# Substitutions in a minibinder against a STAS/SEC14 domain-containing protein

The target is a STAS/SEC14 domain-containing protein from Candidatus Nealsonbacteria bacterium.

Target sequence: MKSDEELKKAYRFYIGKDGIINLEFLVLLDDPKDRERIAELVDARGDAILAKDPGRQYNFLIDLSRIKKFKPMSPREQERYIKMIAKQQVNKIACIGLNPFYRTVAYLIVKLSGKLPRTGFFNSKKKAVVWLKEK

Starting binder: MAKLSEEEKEEILDIFDKGLDLIENPDASDEEIRDYLDELHAIFEDYDFDDEELEAELMDEISRRFEAAFQ

Predicted structure:
């Protein structure tokens, strides 16, 4: 199992200057325990951001466009992302990526979270950002 | 792991087709969806899709199904 420092090289999680929270997956790690730990780290970082401004709603951009392989999520990984998306401060979600396997899974994760009406799926970051900025 | 047999390819397509059915079904329970995701995880735990031709074939078929479901 990789260290947290090594795991943080597999993704980027940040608030852009436009106020959109970005989660970019850079590489898909083979060990499911590493992927589960990434979900925990992302959740903790997200909680810290949300807690600093409890009245603020955030739009999210989830970027899978660099991931060319498919690895299914473990039950623990699934549950972590379901709970993150379900949080009241999560408003609109845009997902980008070319992998239809992940699109199917992402649809179901978002559906379980109760956020499907607030979610869009796009082939380009530009279209996703435009959509996130619409009222 | 070796390349997927034709039977394994059909099983993969059937599993993802089941996922599309769950997406389209407004009455699908959370439990049904979670059971599906667990089944998907168990089937694919050891698979390696580094074979780009195999992934492209599966991607094309799943995309057609997705498109048909959400026109």
């Amino acid at each position: 199992m990789k260290s947290d420092e090594e795991l943080k090289k597999a993704y980027r999680f940040y608030i852009g200057k436009d106020g959109i929270i970005n989660l970019e997956f850079l590489v898909l790690l083979d060990d499911p325990k590493d992927r589960e730990r990434i979900a925990e780290l992302v959740d903790a970082r997200g909680d810290a951001i949300l807690a600093k401004d409890p009245g603020r709603q955030y739009n999210f951009l989830i970027d899978l466009s660099r991931i060319k392989k498919f690895k299914p999520m473990s039950p623990r990984e699934q549950e972590r992302y379901i709970k993150m998306i379900a949080k009241q401060q999560v408003n609109k979600i845009a997902c980008i990526g070319l992998n239809p396997f992940y699109r199917t899974v992402a649809y179901l994760i978002v559906k379980l979270s109760g956020k499907l009406p607030r979610t869009g799926f796009f082939n380009s970051k530009k279209k996703a950002v435009v959509w996130l900025k619409e009222k | 792991m070796a390349k997927l047999s034709e039977e394994e390819k059909e099983e993969i397509l059937d599993i993802f087709d089941k996922g599309l059915d769950l997406i389209e079904n407004p009455d699908a329970s959370d439990e049904e969806i979670r059971d599906y995701l667990d089944e998907l995880h168990a089937i694919f735990e050891d698979y390696d899709f580094d074979d780009e031709e195999l992934e492209a074939e599966l991607m094309d078929e799943i995309s057609r199904r997705f498109e048909a479901a959400f026109q």

Every structure and outcome here is a computational prediction, with no laboratory measurement behind it.

## Arginine in place of Glu55, aspartate in place of Glu67

Neither glutamate, both in the binder's third helix, touches the target steadily. With these substitutions the modelled interface improves greatly, and the candidate becomes the current lead. Arg55 hydrogen-bonds to the backbone of target Lys68 and rests against Phe101, while Asp67 forms a salt bridge with target Arg103. Two idle positions gain polar partners, and either or both may be responsible.

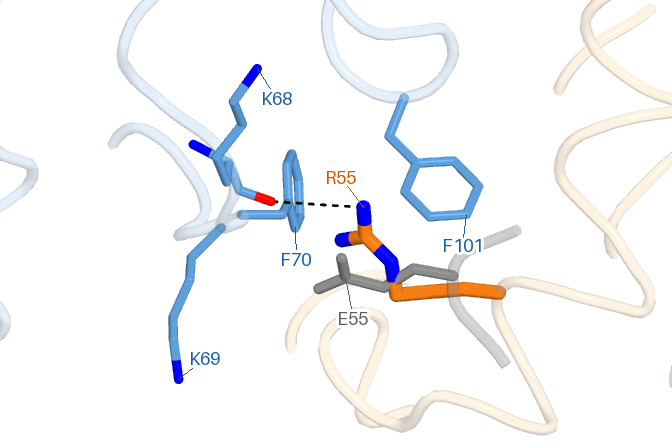
Arginine in place of Glu55 near target Lys68, Phe70 and Phe101, with the old side chain gray, the new one orange and target residues blue. Each close-up shows one of several predicted models, with close polar atoms joined by dashes; the text goes by what most predictions agree on, which may be fewer bonds.

## Proline in place of Ile23, asparagine in place of Asp67

In the binder's first helix, Ile23 contacts target Thr104, Tyr107 and Leu108 and makes a backbone hydrogen bond to Lys111. Asp67 pairs with target Arg103. Predicted affinity is far lower, and no reliable binding arrangement emerges. Proline may distort the helix, while neutral asparagine cannot keep the salt bridge.

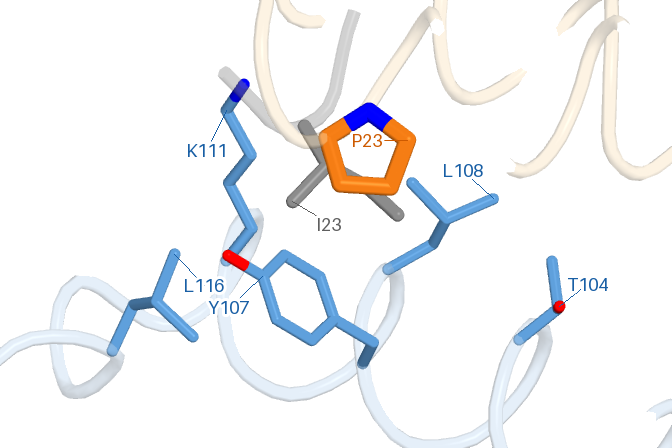
Proline in place of Ile23, with target Thr104, Tyr107, Leu108 and Lys111.

## Leucine in place of Ile33, tyrosine in place of His41

Both sit in the binder's second helix. Ile33 touches target Leu108, Lys111 and Leu112, and His41 lies against Pro72 and Pro75 while hydrogen-bonding to the Met73 backbone. The modelled interface deteriorates. Leu33 misses Leu108, and Tyr41 spreads along target residues 72 to 75 without the hydrogen bond, possibly because its hydroxyl lies too far out.

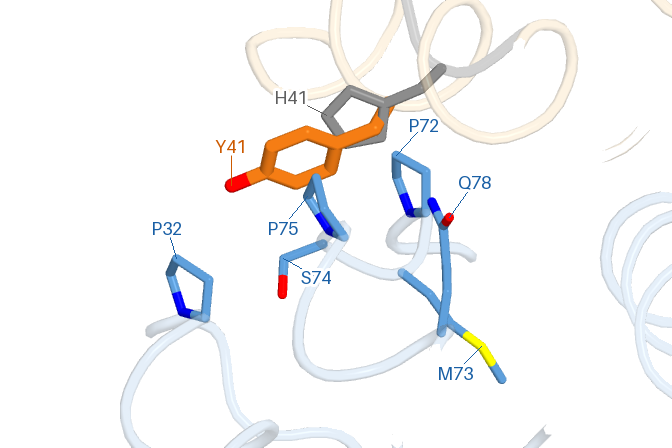
Tyrosine in place of His41, beside target Pro72, Met73, Ser74 and Pro75.

## Phenylalanine in place of Met59, tryptophan in place of Ser63

On the binder's third helix, Met59 covers target Pro100 and Phe101, while Ser63 grazes Pro100 and Arg103. This candidate has much lower predicted affinity. Phe59 additionally reaches target Phe70, and Trp63 meets Asn99, Pro100 and Arg103, but Asp67 loses its salt bridge. The added bulk may displace Arg103.

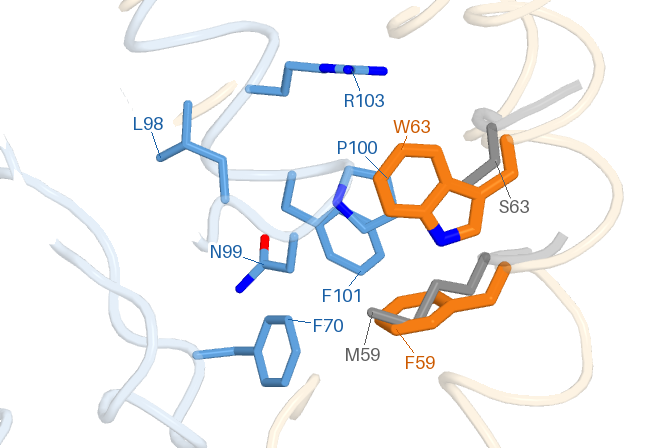
Phenylalanine in place of Met59 and tryptophan in place of Ser63, with target Pro100, Phe101 and Arg103.

## Tryptophan in place of Ile23, arginine in place of Met59

Binder Ile23 nestles against target Thr104, Tyr107 and Leu108, and Met59 against Pro100 and Phe101. The modelled interface deteriorates sharply. Trp23 keeps Tyr107 and the backbone bond to Lys111 and reaches Leu116, but leaves Thr104 and Leu108. Arg59 only brushes its partners. The indole may be too large for isoleucine's niche, though arginine could also contribute.

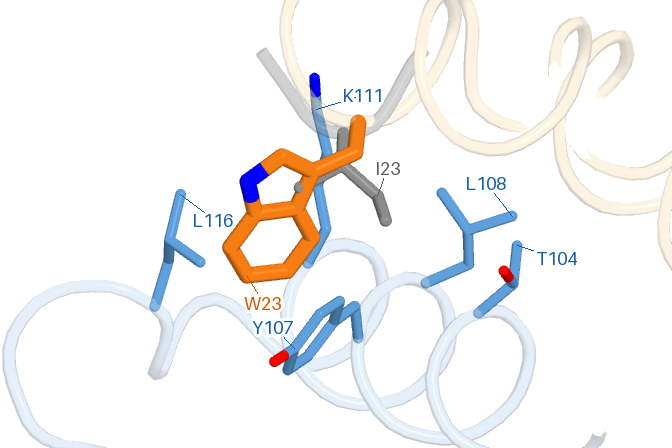
Tryptophan in place of Ile23, with target Tyr107, Leu108, Lys111 and Leu116.

## Leucine in place of Ile33, leucine in place of Phe66

Binder Ile33 contacts target Leu108, Lys111 and Leu112, while Phe66, in the third helix, contacts Arg103, Thr104 and Tyr107. Predicted affinity is higher, making this candidate the current lead. Leu33 again drops Leu108, Leu66 trades Thr104 for Pro100, and binder Ser63 gains a hydrogen bond to Arg103. A smaller residue at 66 may let the helices settle together. The result also points to Tyr41 as the likelier liability in the earlier Leu33 candidate.

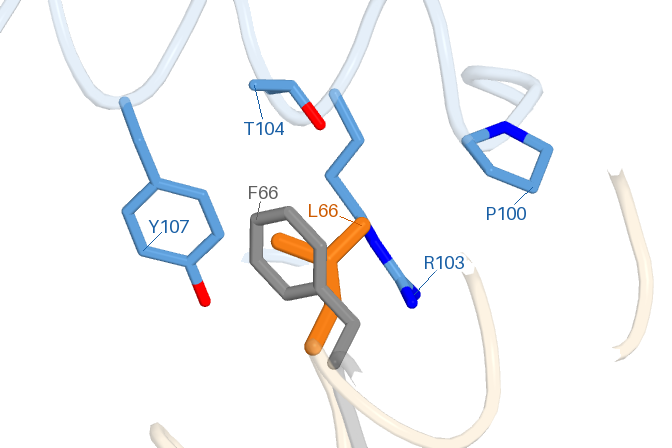
Leucine in place of Phe66, among target Pro100, Arg103, Thr104 and Tyr107.

## Glutamate in place of Met59, arginine in place of Ile62

These third-helix binder residues both cover target Pro100 and Phe101, with Met59 also reaching Asn99. Against the current lead, the modelled interface deteriorates. Glu59 retains only Phe101, which Arg62 hardly meets. Two charged groups probably suit this nonpolar patch poorly.

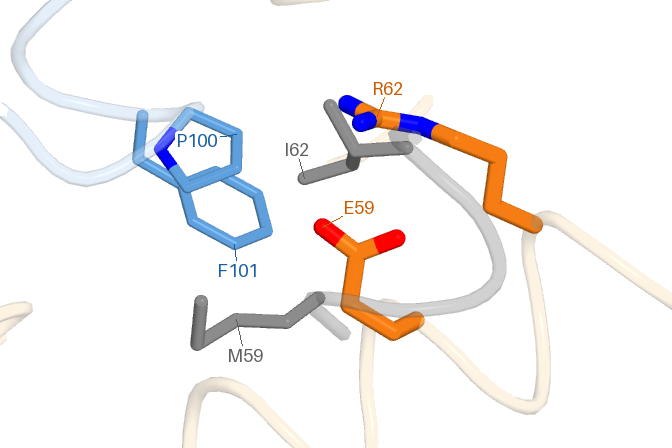
Glutamate in place of Met59 and arginine in place of Ile62 near target Pro100 and Phe101, with the old binder laid onto the new pose.

## Lysine in place of Arg34, isoleucine in place of Phe70

The binder's Arg34, in its second helix, forms a salt bridge with target Glu79 and touches Leu112. The binder's Phe70, near the chain's end, leans on target Tyr107. Lower predicted affinity follows. Lys34 keeps Leu112 but loses the bridge, perhaps through shorter reach. Ile70 still meets Tyr107, although without an aromatic face.

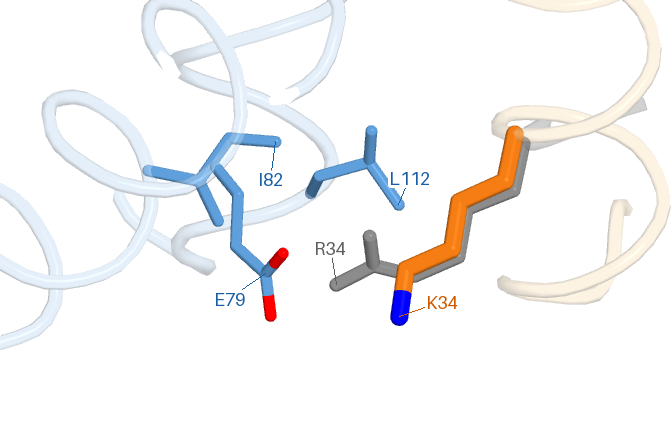
Lysine in place of Arg34, with target Glu79, Ile82 and Leu112.

## Valine in place of Phe44, tyrosine in place of Phe49

Phe44, in the binder's second helix, contacts target Phe70, Pro72, Phe101 and Val105. Phe49, in the following loop, shares the two target phenylalanines. The modelled interface deteriorates badly. Val44 loses Pro72 and Val105, Tyr49 makes no lasting contact, and neighboring Asp50 lets go of target residues 69 to 71. The aromatic cluster seems to come apart.

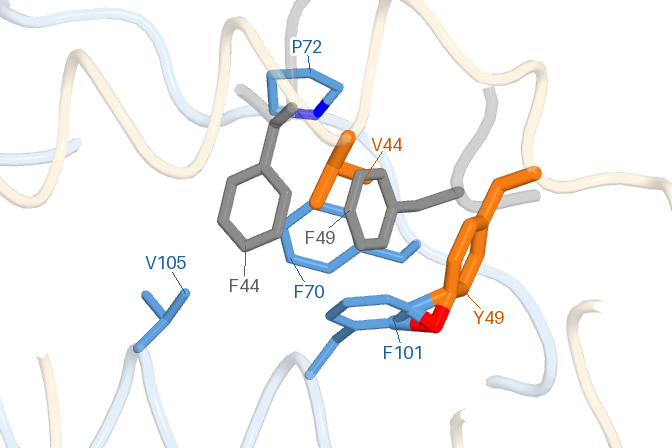
Valine in place of Phe44 and tyrosine in place of Phe49, with target Phe70, Pro72, Phe101 and Val105.

## Asparagine in place of Arg34, isoleucine in place of Leu37

Along the binder's second helix, Arg34 engages target Glu79 and Leu112, and Leu37 touches Leu108. Predicted affinity is far lower, with no dependable placement of the binder. There are no contacts to interpret, but asparagine lacks arginine's charge, and isoleucine's branching near the backbone may fit poorly.

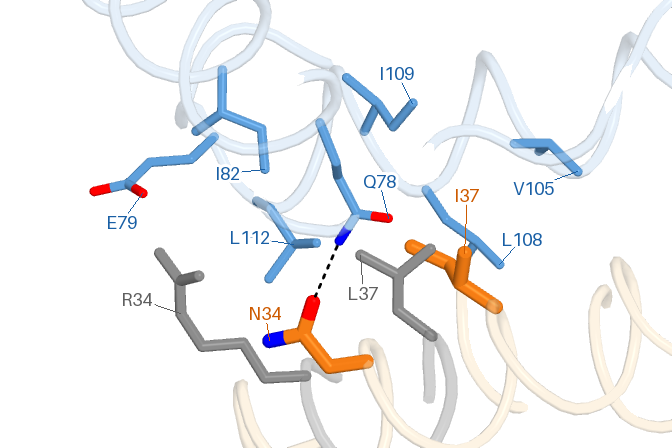
Asparagine in place of Arg34 and isoleucine in place of Leu37, near target Glu79, Leu108 and Leu112.

## Methionine in place of Phe44, aspartate in place of Ser63

Binder Phe44 spans target Phe70, Pro72, Phe101 and Val105, while Ser63 touches Pro100 and hydrogen-bonds to Arg103. Here the modelled interface deteriorates. Asp63 gains a salt bridge with Arg103, but Met44 loses Phe101 and Val105. As with valine, the ring's broad coverage appears hard to replace.

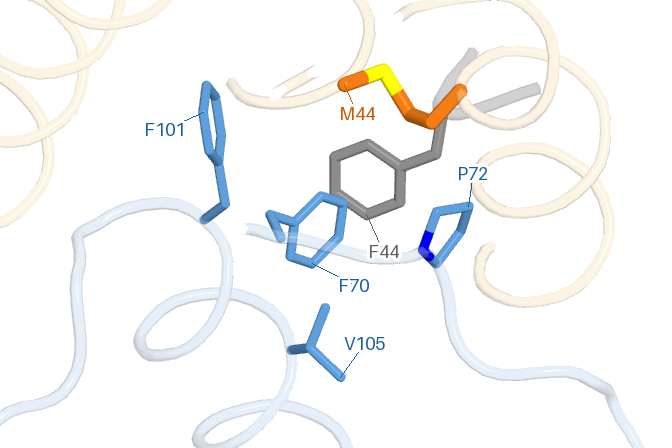
Methionine in place of Phe44, with target Phe70, Pro72, Phe101 and Val105.

## Phenylalanine in place of His41, valine in place of Ile62

Binder His41 bonds to the target's Met73 backbone and touches Pro75, and Ile62 covers Pro100 and Phe101. The candidate's predicted affinity is lower. Phe41 reaches target Pro72, Met73, Gln78, Phe101 and Val105 but cannot make the hydrogen bond, and the shorter Val62 loses Phe101. Wider contact apparently does not offset these losses.

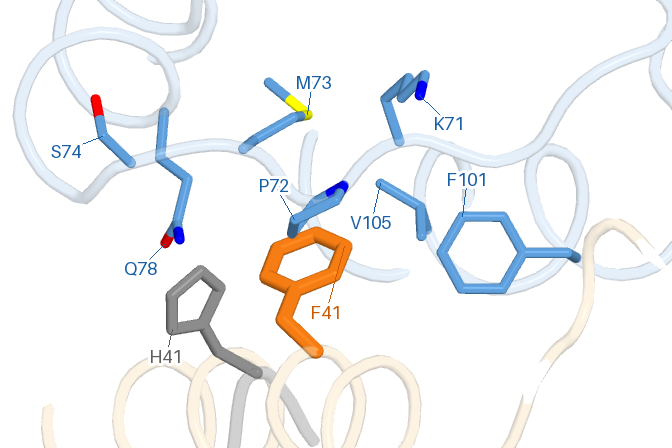
Phenylalanine in place of His41, with target Pro72, Met73, Gln78, Phe101 and Val105.

## Asparagine in place of Arg55, glutamate in place of Leu66

Binder Arg55 engages the target's Lys68 backbone and Phe101, while Leu66 touches Pro100, Arg103 and Tyr107. The modelled interface deteriorates severely. Asn55 loses the hydrogen bond and scarcely reaches Phe101. Glu66 leaves Tyr107 but gains a salt bridge with Arg103 and hydrogen bonds to Thr104. These may not repay the cost of burying a charge and shortening residue 55.

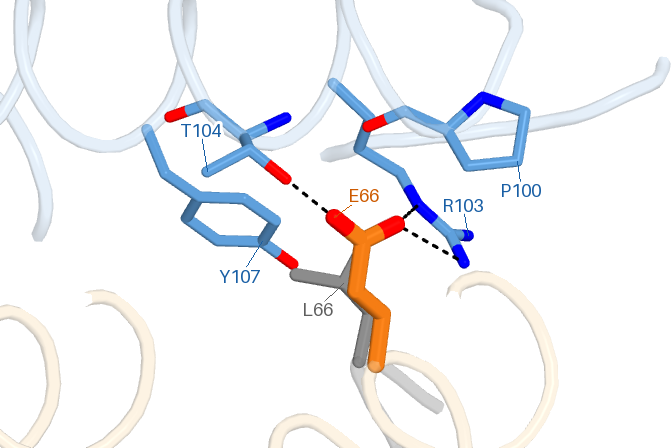
Glutamate in place of Leu66, among target Pro100, Arg103, Thr104 and Tyr107.

## Glutamate in place of Asp50, serine in place of Met59

The binder's loop residue Asp50 touches target Lys69, bonds to the Phe70 backbone and forms a salt bridge with Lys71. Met59 contacts target Asn99, Pro100 and Phe101. The modelled interface improves, and this candidate takes over as the current lead. Glu50 keeps the bridge and lies along Lys71 and Pro72, giving up the other contacts. Ser59 touches only Phe101, while Arg55 gains target Phe70. A small residue at 59 may make room for that arginine, though the substitutions cannot be judged separately.

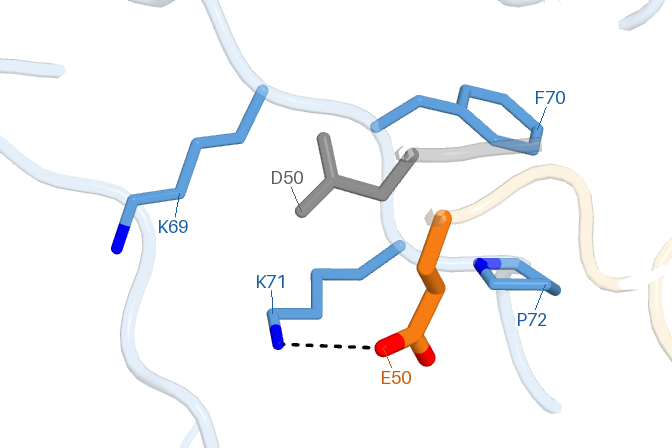
Glutamate in place of Asp50, beside target Lys69, Phe70, Lys71 and Pro72.

## Leucine in place of Asp38, tyrosine in place of His41

Asp38, in the binder's second helix, has no steady partner, whereas His41 touches target Pro72 and bonds to the Met73 backbone. Predicted affinity is lower than the current lead's. Leu38 picks up target Pro75 and Tyr41 covers residues 72 to 75, but the missing hydrogen bond probably matters more.

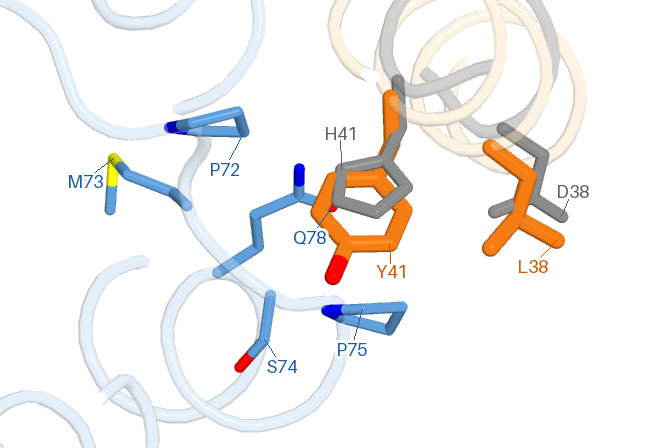
Leucine in place of Asp38 and tyrosine in place of His41, with target Pro72, Met73 and Pro75.

## Glutamine in place of Glu8, tyrosine in place of His41

Glu8, in the binder's first helix, makes no steady target contact, while His41 engages target Pro72 and the Met73 backbone. The modelled interface deteriorates greatly. Gln8 finds no partner either, Tyr41 again lacks the hydrogen bond, and Arg55 loses target Lys68 and Phe70. Tyrosine is the likelier cause, although the change of charge at position 8 may contribute.

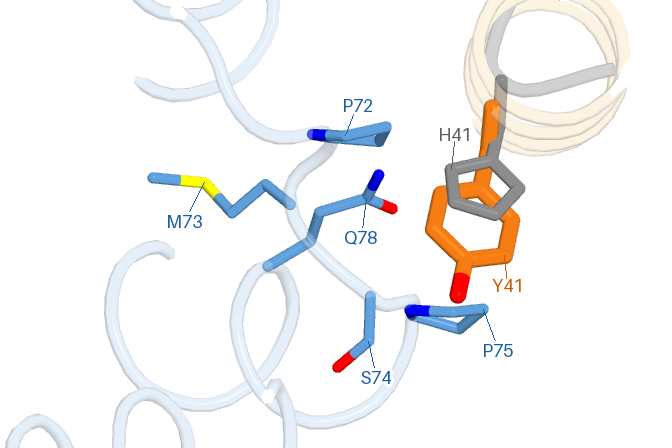
Tyrosine in place of His41, with target Pro72, Met73, Ser74 and Pro75.

## The resulting design

The best design carries Leu33, Glu50, Arg55, Ser59, Leu66 and Asp67. Its interface is confidently modelled, and its predicted affinity is far higher than the starting binder's.

Final binder: MAKLSEEEKEEILDIFDKGLDLIENPDASDEELRDYLDELHAIFEDYDFEDEELRAELSDEISRRLDAAFQ

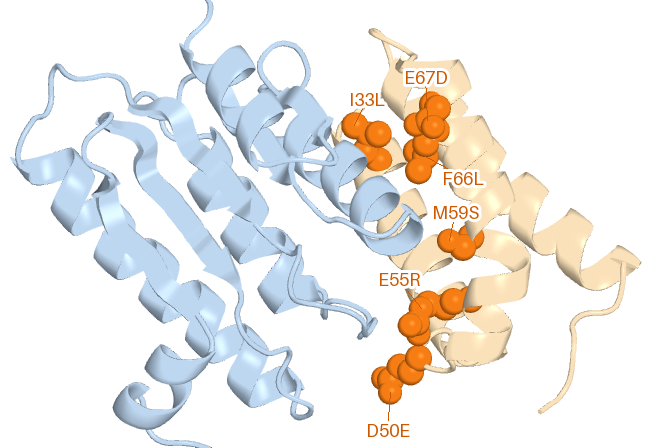
The final complex, with the target pale blue, the binder pale orange and side chains that differ from the start as orange spheres.

## What the predictions favor

Because substitutions come in pairs, each preference is an inference. The predictions favor covering the target's Phe70, Pro72, Pro100 and Phe101 with phenylalanines at binder positions 44 and 49 and isoleucine at 62. Along the target helix from Arg103 to Leu112, they favor medium-sized aliphatic side chains: binder Ile23, Leu33, Leu37 and Leu66.

Around this core, they favor polar groups that reach specific target partners: Arg34 to Glu79, His41 to the Met73 backbone, Glu50 to Lys71, Arg55 to the Lys68 backbone and Asp67 to Arg103. Serine serves at binder positions 59 and 63.

On the binder, the predictions argue against proline or tryptophan at 23, tyrosine or phenylalanine at 41, smaller residues at 34, 44, 55 or 62, large rings at 59 and 63, and charges at 59, 62 or 66. Extra contacts tend not to help when they cost an established hydrogen bond, salt bridge or well-fitted nonpolar contact.